Designing a minibinder against a CENP-V/GFA domain protein

The target is a CENP-V/GFA domain-containing protein from a marine metagenome.

Target sequence: MEKSKKLKTDPHINLGSCLCGSVRFEISGAMSNIIFCHCTQCRKSTGNFVASVSVEKKYFNLIQDNKLKWYASSDEAERGFCSTCGSNLFWKPKQASYICVWAGSIDEPNDLKGEAHIFTAFAGNYYSIEDGLPQFEHDYPE

Starting binder sequence: DVDEEIIELLEEALDSDDSERQLELLREVKEKIENDDIDDDDYSDDDIRFRLRMIYSVAKDPKVKKLALEVYLALARKRRRS

Predicted structure:
Amino acid sequence: MEKSKKLKTDPHINLGSCLCGSVRFEISGAMSNIIFCHCTQCRKSTGNFVASVSVEKKYFNLIQDNKLKWYASSDEAERGFCSTCGSNLFWKPKQASYICVWAGSIDEPNDLKGEAHIFTAFAGNYYSIEDGLPQFEHDYPE
Amino acid sequence: DVDEEIIELLEEALDSDDSERQLELLREVKEKIENDDIDDDDYSDDDIRFRLRMIYSVAKDPKVKKLALEVYLALARKRRRS
Repeated sequence: MEKSKKLKTDPHINLGSCLCGSVRFEISGAMSNIIFCHCTQCRKSTGNFVASVSVEKKYFNLIQDNKLKWYASSDEAERGFCSTCGSNLFWKPKQASYICVWAGSIDEPNDLKGEAHIFTAFAGNYYSIEDGLPQFEHDYPE
Repeated sequence: DVDEEIIELLEEALDSDDSERQLELLREVKEKIENDDIDDDDYSDDDIRFRLRMIYSVAKDPKVKKLALEVYLALARKRRRS
């Protein structure tokens, strides 16, 4: 990558990768605040709850993806992971115009803020939520 | 259709950095949600809710954030009635 004056041209560009670097992506637009999802699928796929950031698909670009695999976790969504290192990276609804990115895969996650916890009815009994953010037993809000 | 009109208005609001324009667009969306028949299939609802949440997340003006939440709640009330 060129390390000249052009590296700081757009404050909306965020880079990310899996642990081993075989899957790489960029986000060229706004990122949502973090929603912490405690649902059963998130627990089983990652070993914990997830910190989810939503992005419009038009601003999400896979730079390198030959080790990226998708698991159809439901009829309506799939979960992306690296087949080399096992990193869980994405949740993608098949028909909607957005994708969710696990915040930990973003290289320099500056200025991301937690907003709420969802599906806390399914949270593991081995941790407490004490950050003062709103908690919803199910989906984000009604 | 009304759902596509709402999504287009929300996309413009998200792309704008003018708070008065954002407020104008959000008020129009709220009026459409409250007064028109909107399609409640999974795909349109997901896209509308996503954009309202995104505006709430990234808007700099507290008035815009507050109105985005109000529009979100108006949508939630509409869905419960149907």

Every structure described here is computed, and every change in binding is a prediction rather than a measurement.

What happens when the arginine at position 53, in the binder's third helix, becomes tryptophan (R53W)?

Result: Predicted affinity is about the same, and the starting design stays. Binder R53 rests against target I35 and Y140 and forms a salt bridge with target E115. The tryptophan loses that bridge and the Y140 contact, lying instead against target S32, I35 and E115, while binder Y56 gains a hydrogen bond to E115. The gains and losses appear to cancel.

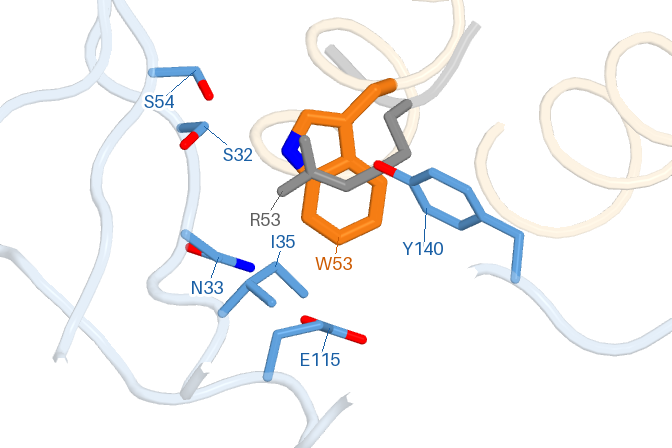
R53W near target S32, I35, E115 and Y140, with the old side chain in gray, the new one in orange and target residues in blue. Throughout, dashed lines are the polar contacts of just the one model drawn; the text goes by what most predictions agree on, which may be fewer bonds.

What does reversing a charge on the same helix do, with R49E?

Result: The modelled interface deteriorates, and the mutation is dropped. Binder R49 only grazes target D139, but with glutamate there the binder cannot be placed reliably on the target. A likely reason is that a negative side chain now faces a negative aspartate, turning attraction into repulsion.

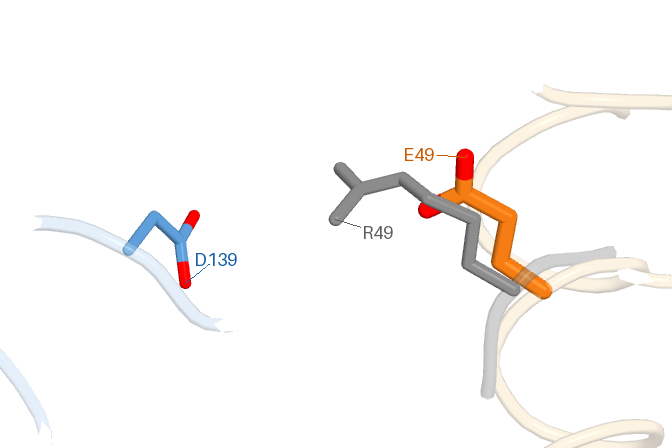
R49E on the binder, shown with target D139.

How does the design respond to F50I, which replaces an aromatic ring in helix 3 with a branched aliphatic side chain?

Result: Predicted affinity decreases sharply, so phenylalanine stays. Binder F50 lies across target S54, V55, E56 and Y98, all in strands, and the isoleucine design has no dependable binding position. Isoleucine is also hydrophobic, but it is shorter and probably cannot cover this surface as a flat ring does.

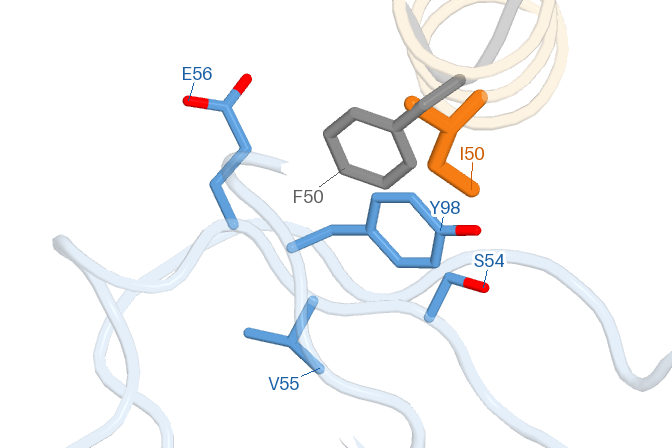
F50I beside target S54, V55, E56 and Y98.

Does R80N, in the loop at the binder's C-terminal end, make a difference?

Result: The modelled interface is essentially unchanged, and the starting design remains the best design so far. Arginine and asparagine both just brush target E142. The positive charge seems to contribute little at such a glancing contact.

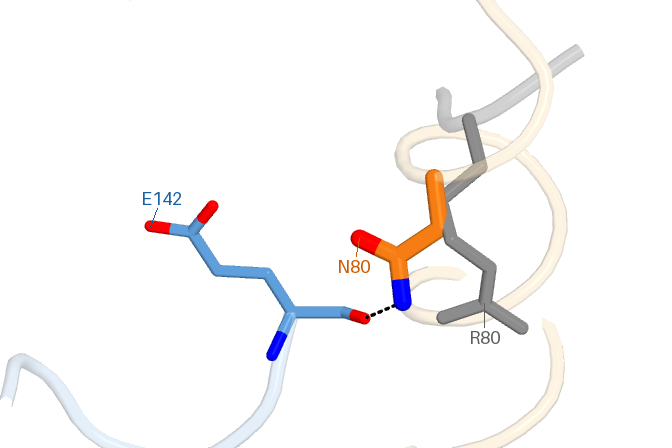
R80N, shown with target E142.

What if binder position 53 takes a phenylalanine, with R53F?

Result: Predicted affinity increases, making this the best design so far. The arginine's salt bridge is gone, but the ring keeps the contacts with target I35 and Y140 and also fits against target S32 and E115. Binder Y56 gains a hydrogen bond to E115, though it did so with tryptophan too, so that bond alone is unlikely to explain the gain. Phenylalanine may simply be the better fit, offering nonpolar surface to I35 while holding the Y140 contact that tryptophan loses.

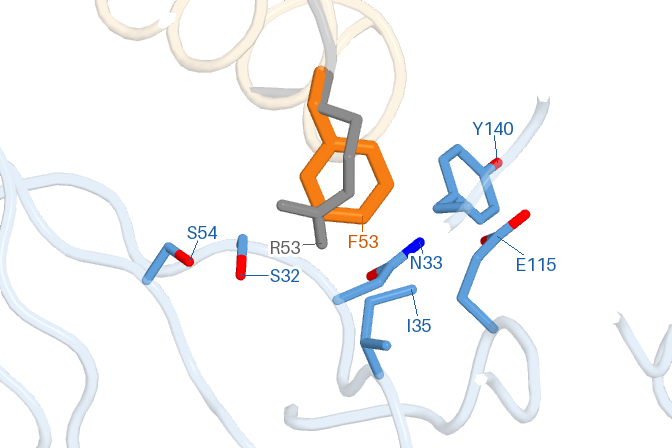
R53F among target S32, N33, I35, E115 and Y140.

With F53 now in the binder, how does R49E fare?

Result: Predicted affinity decreases, and arginine is retained. In this background binder R49 makes a salt bridge with target D139, and the glutamate design again lacks a well-defined placement. Seeing the same outcome in both backgrounds strengthens the inference that an acidic side chain is unwelcome opposite D139.

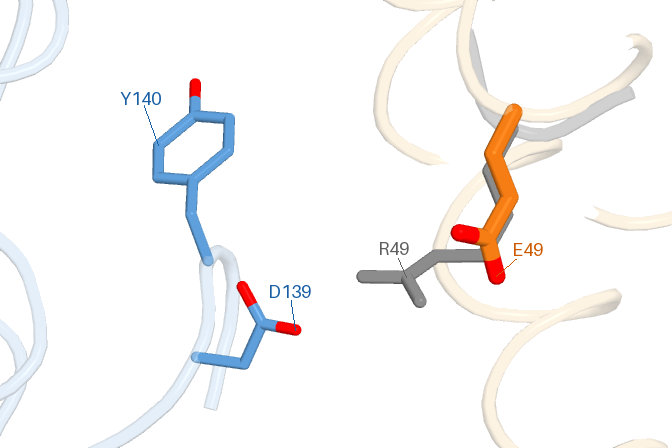
R49E, shown with target D139 and Y140.

What comes of L73K, which exchanges leucine for lysine in the binder's fourth helix?

Result: The modelled interface improves, and L73K is carried forward with R53F. Binder L73 makes only marginal contact with target P141, and the lysine has no consistent partner on the target, so the contacts do not explain the gain. A positive charge might suit the acidic stretch around target D139 and E142, but that is conjecture.

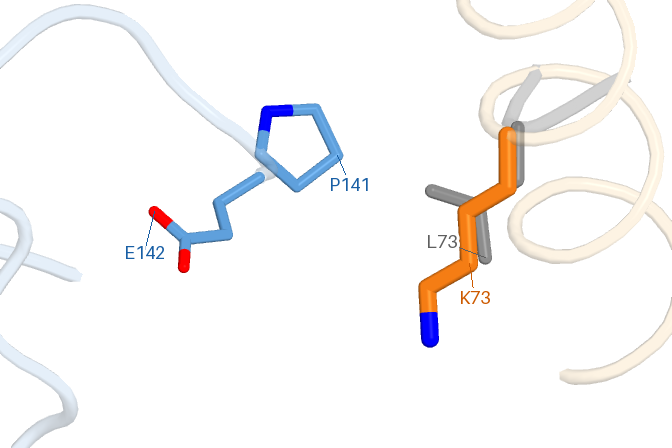
L73K, shown with target P141 and E142.

What is the effect of making two mutations together, R51Y in helix 3 and Y72F in helix 4?

Result: Predicted affinity increases, and both join the best design so far. Binder R51 forms a salt bridge with target E56 and a hydrogen bond with target S97, whereas the tyrosine leans against E56. At binder position 72, removing the hydroxyl costs a hydrogen bond to the backbone of target Y140, but the ring stays against Y140 and P141. These polar bonds seem dispensable when ring packing is available. Neither mutation is tested alone, so the credit cannot be divided.

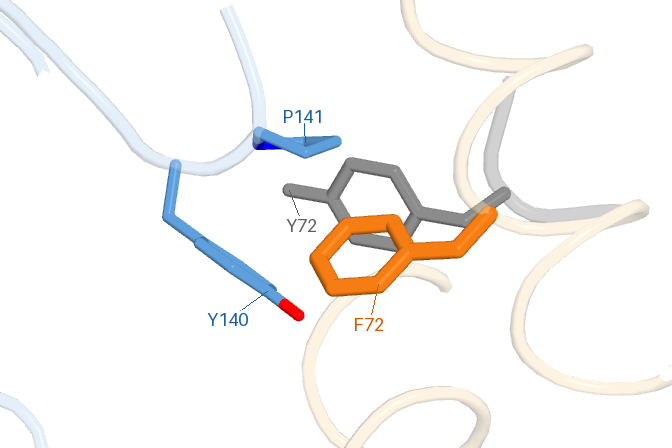
Y72F beside target Y140 and P141.

How does leucine compare with phenylalanine at binder position 50 (F50L)?

Result: The modelled interface deteriorates severely, and the mutation is discarded. Without the ring over target S54, V55, E56 and Y98, the binder's position becomes uncertain. Leucine suits a helix better than isoleucine does, so their shared outcome points toward side-chain shape at the interface more than helix stability.

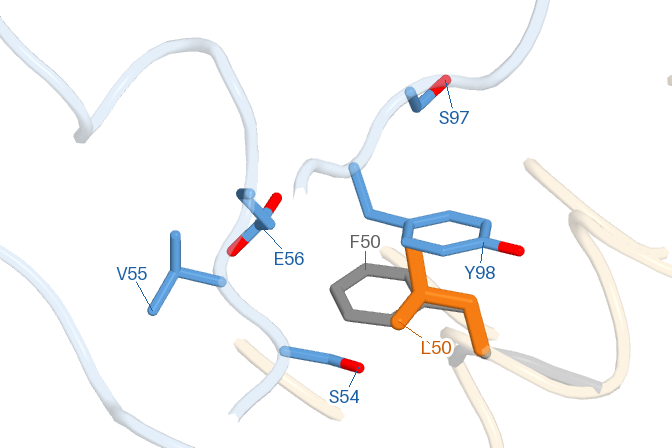
F50L laid onto the earlier design's pose, with target S54, V55, E56 and Y98.

What happens when D36G, in a binder loop, is paired with F50M?

Result: There is a large decrease in predicted affinity, and neither mutation is kept. Binder D36 has no lasting contact with the target, while F50 covers the strand surface around target V55 and Y98. The new design finds no convincing way to dock. Losing the ring is the natural suspect, although glycine could also loosen the loop, and this design cannot separate the two.

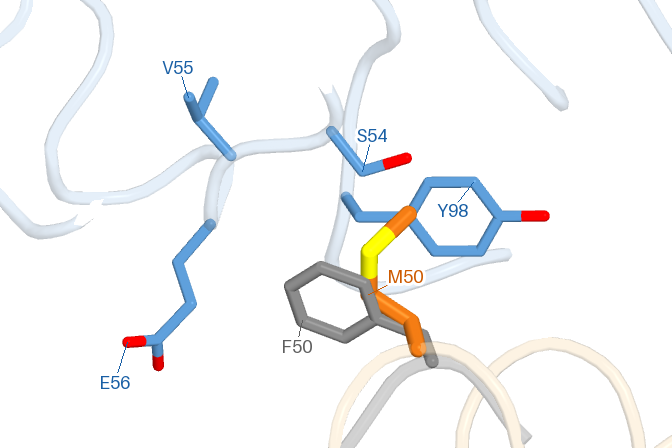
F50M laid onto the earlier design's pose, with target S54, V55, E56 and Y98.

What does a small polar side chain do at binder position 53, with F53N?

Result: Predicted affinity decreases steeply, so F53 stays. In the best design so far its ring nestles among target S32, N33, I35, E115 and Y140, whereas asparagine manages only a faint touch on S32. Arginine, tryptophan and phenylalanine all reach I35 and all fare much better, which suggests that this position needs enough bulk to span the site.

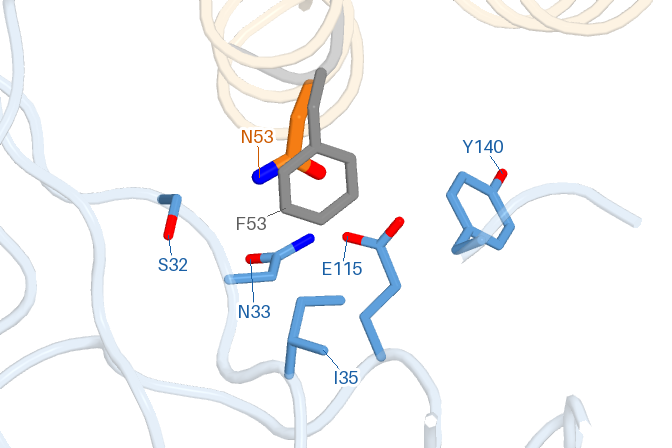
F53N, shown with target S32, N33, I35, E115 and Y140.

Does it matter if an aspartate in a binder loop becomes isoleucine, with D40I?

Result: The modelled interface improves, and D40I becomes part of the best design so far. Neither side chain at position 40 holds a contact with the target. The difference appears in helix 3, where binder D46 now sits against target Y98 and forms a hydrogen bond with it. The effect is presumably indirect, perhaps through the way the loop positions the start of that helix.

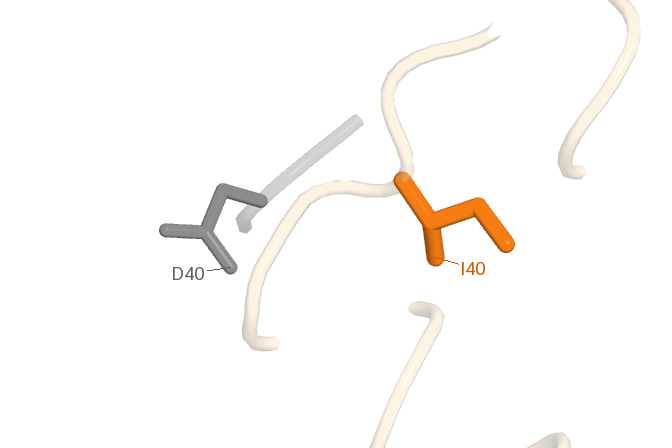
D40I with the old binder laid onto the new pose, and no target residue close enough to be drawn.

What about D17E, which lengthens an acidic side chain in another binder loop?

Result: Predicted affinity holds roughly steady, and the mutation is not adopted. Neither residue engages the target consistently, and the charge is the same, so there is probably little for the interface to respond to.

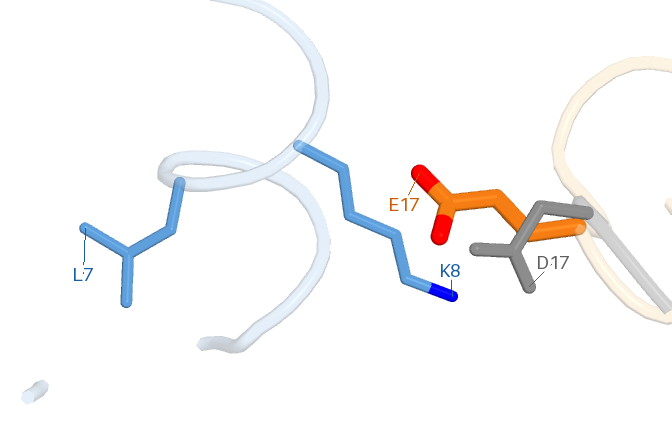
D17E, shown with target L7 and K8.

How does the design fare with two methionines, F50M in helix 3 and A76M in helix 4?

Result: The modelled interface deteriorates greatly, and both are left behind. Binder A76 has no regular target contact to lose, but replacing F50 again removes the ring from the target's strands, and no reliable complex emerges. F50M is common to this design and the D36G design, which casts suspicion on it without isolating it.

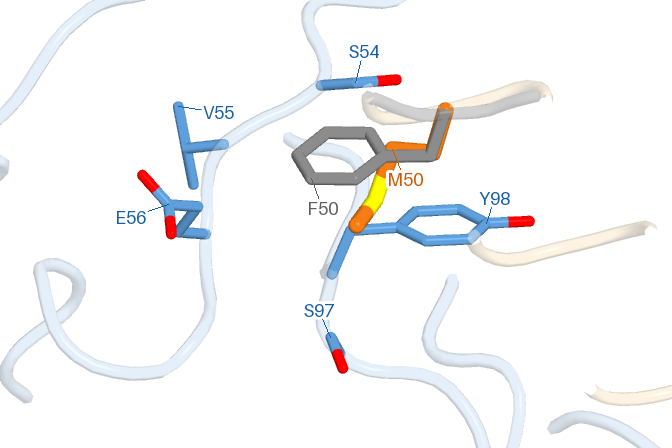
F50M superimposed on the earlier design's pose, near target S54, V55, E56, S97 and Y98.

What does F50M do on its own?

Result: Predicted affinity decreases by a wide margin, and F50 remains. The packing against target S54, V55, E56 and Y98 gives way to an uncertain placement. F50M is therefore enough to account for the large losses in both paired designs, leaving the effects of D36G and A76M unknown. Methionine is long and flexible, yet it substitutes poorly, just as isoleucine and leucine do. The site seems to call for the broad, rigid face of a ring.

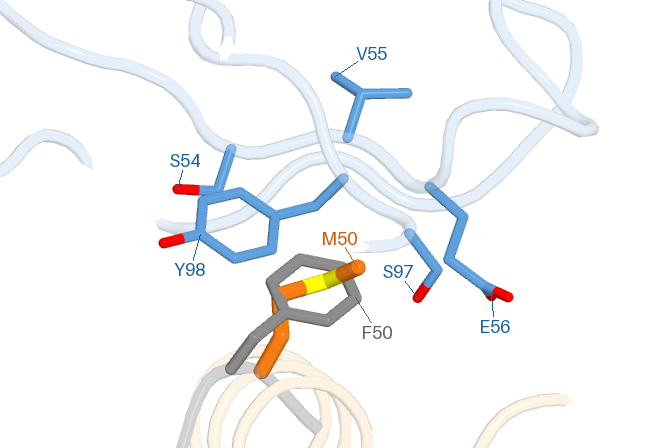
F50M beside target S54, V55, E56, S97 and Y98.

What follows from adding a positive charge at the binder's C-terminus, with S82R?

Result: The modelled interface is much as before, so serine stays. Neither serine nor arginine settles against the target from this loop position, and the extra charge apparently finds nothing useful to pair with.

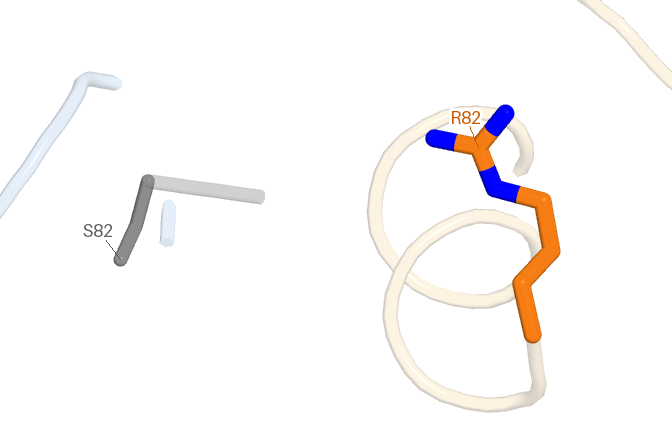
S82R with the old binder laid onto the new pose, and no target residue near enough to show.

What happens when a serine in helix 3 gives way to a larger, nonpolar leucine (S57L)?

Result: Predicted affinity decreases markedly, and the mutation is rejected. Binder S57 tucks against target S32 and N33 and forms a hydrogen bond with the backbone of N33. With leucine, the binder has no trustworthy position on the target. Its side chain cannot make that bond and is probably too large for so close an approach.

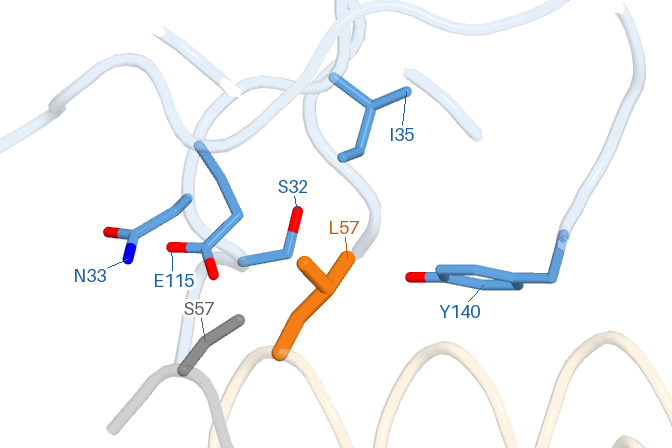
S57L near target S32, N33 and I35.

The best design overall carries D40I, R51Y, R53F, Y72F and L73K. Its predicted affinity is far higher than that of the starting design, and its interface is modelled with confidence.

Final binder sequence: DVDEEIIELLEEALDSDDSERQLELLREVKEKIENDDIDIDDYSDDDIRFYLFMIYSVAKDPKVKKLALEVFKALARKRRRS

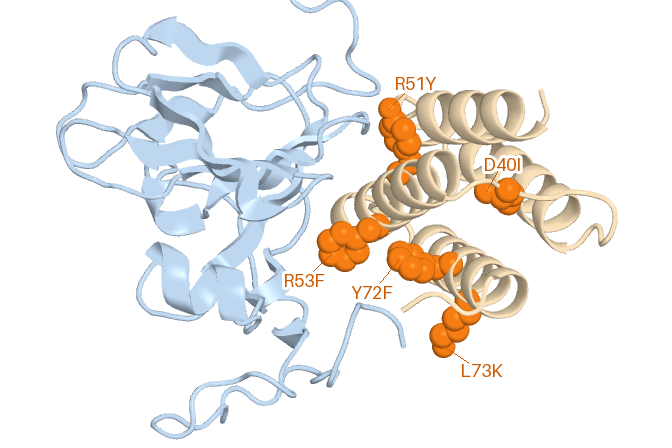
The whole final complex, with the target in pale blue, the binder in pale orange and the side chains that differ from the start as orange spheres.

The predictions favor a binder that meets this target mainly through helix 3, with phenylalanine at positions 50 and 53. Binder F50 covers target S54, V55, E56 and Y98, and none of the aliphatic replacements tried can stand in for it. Binder F53 fills the site around target I35, E115 and Y140, where it is preferred to both arginine and tryptophan. One turn further on, a small hydrogen-bonding serine at position 57 suits the backbone of target N33. Arginine is favored over glutamate at position 49, where it pairs with target D139 and bonds to the backbone of Y140.

Around this core, the predictions favor binder Y51 and F72 as a pair. In the final model Y51 lies against target E56 and S97 and forms a hydrogen bond with E56, while F72 rests on target Y140 and P141. Binder Y43, D46 and D47 make hydrogen bonds along target Q95 to Y98, binder M54 covers target A30 to S32, and binder Y56 bonds to target E115, though no mutation tests these positions. Binder I40 and K73 also raise predicted affinity without consistently touching the target, so positions outside the contact surface deserve attention.

The changes to avoid, according to these predictions, are trading the ring at binder position 50 for an aliphatic side chain, shrinking position 53 to a small polar residue, putting a bulky nonpolar residue at position 57, and placing a negative charge at position 49, opposite target D139.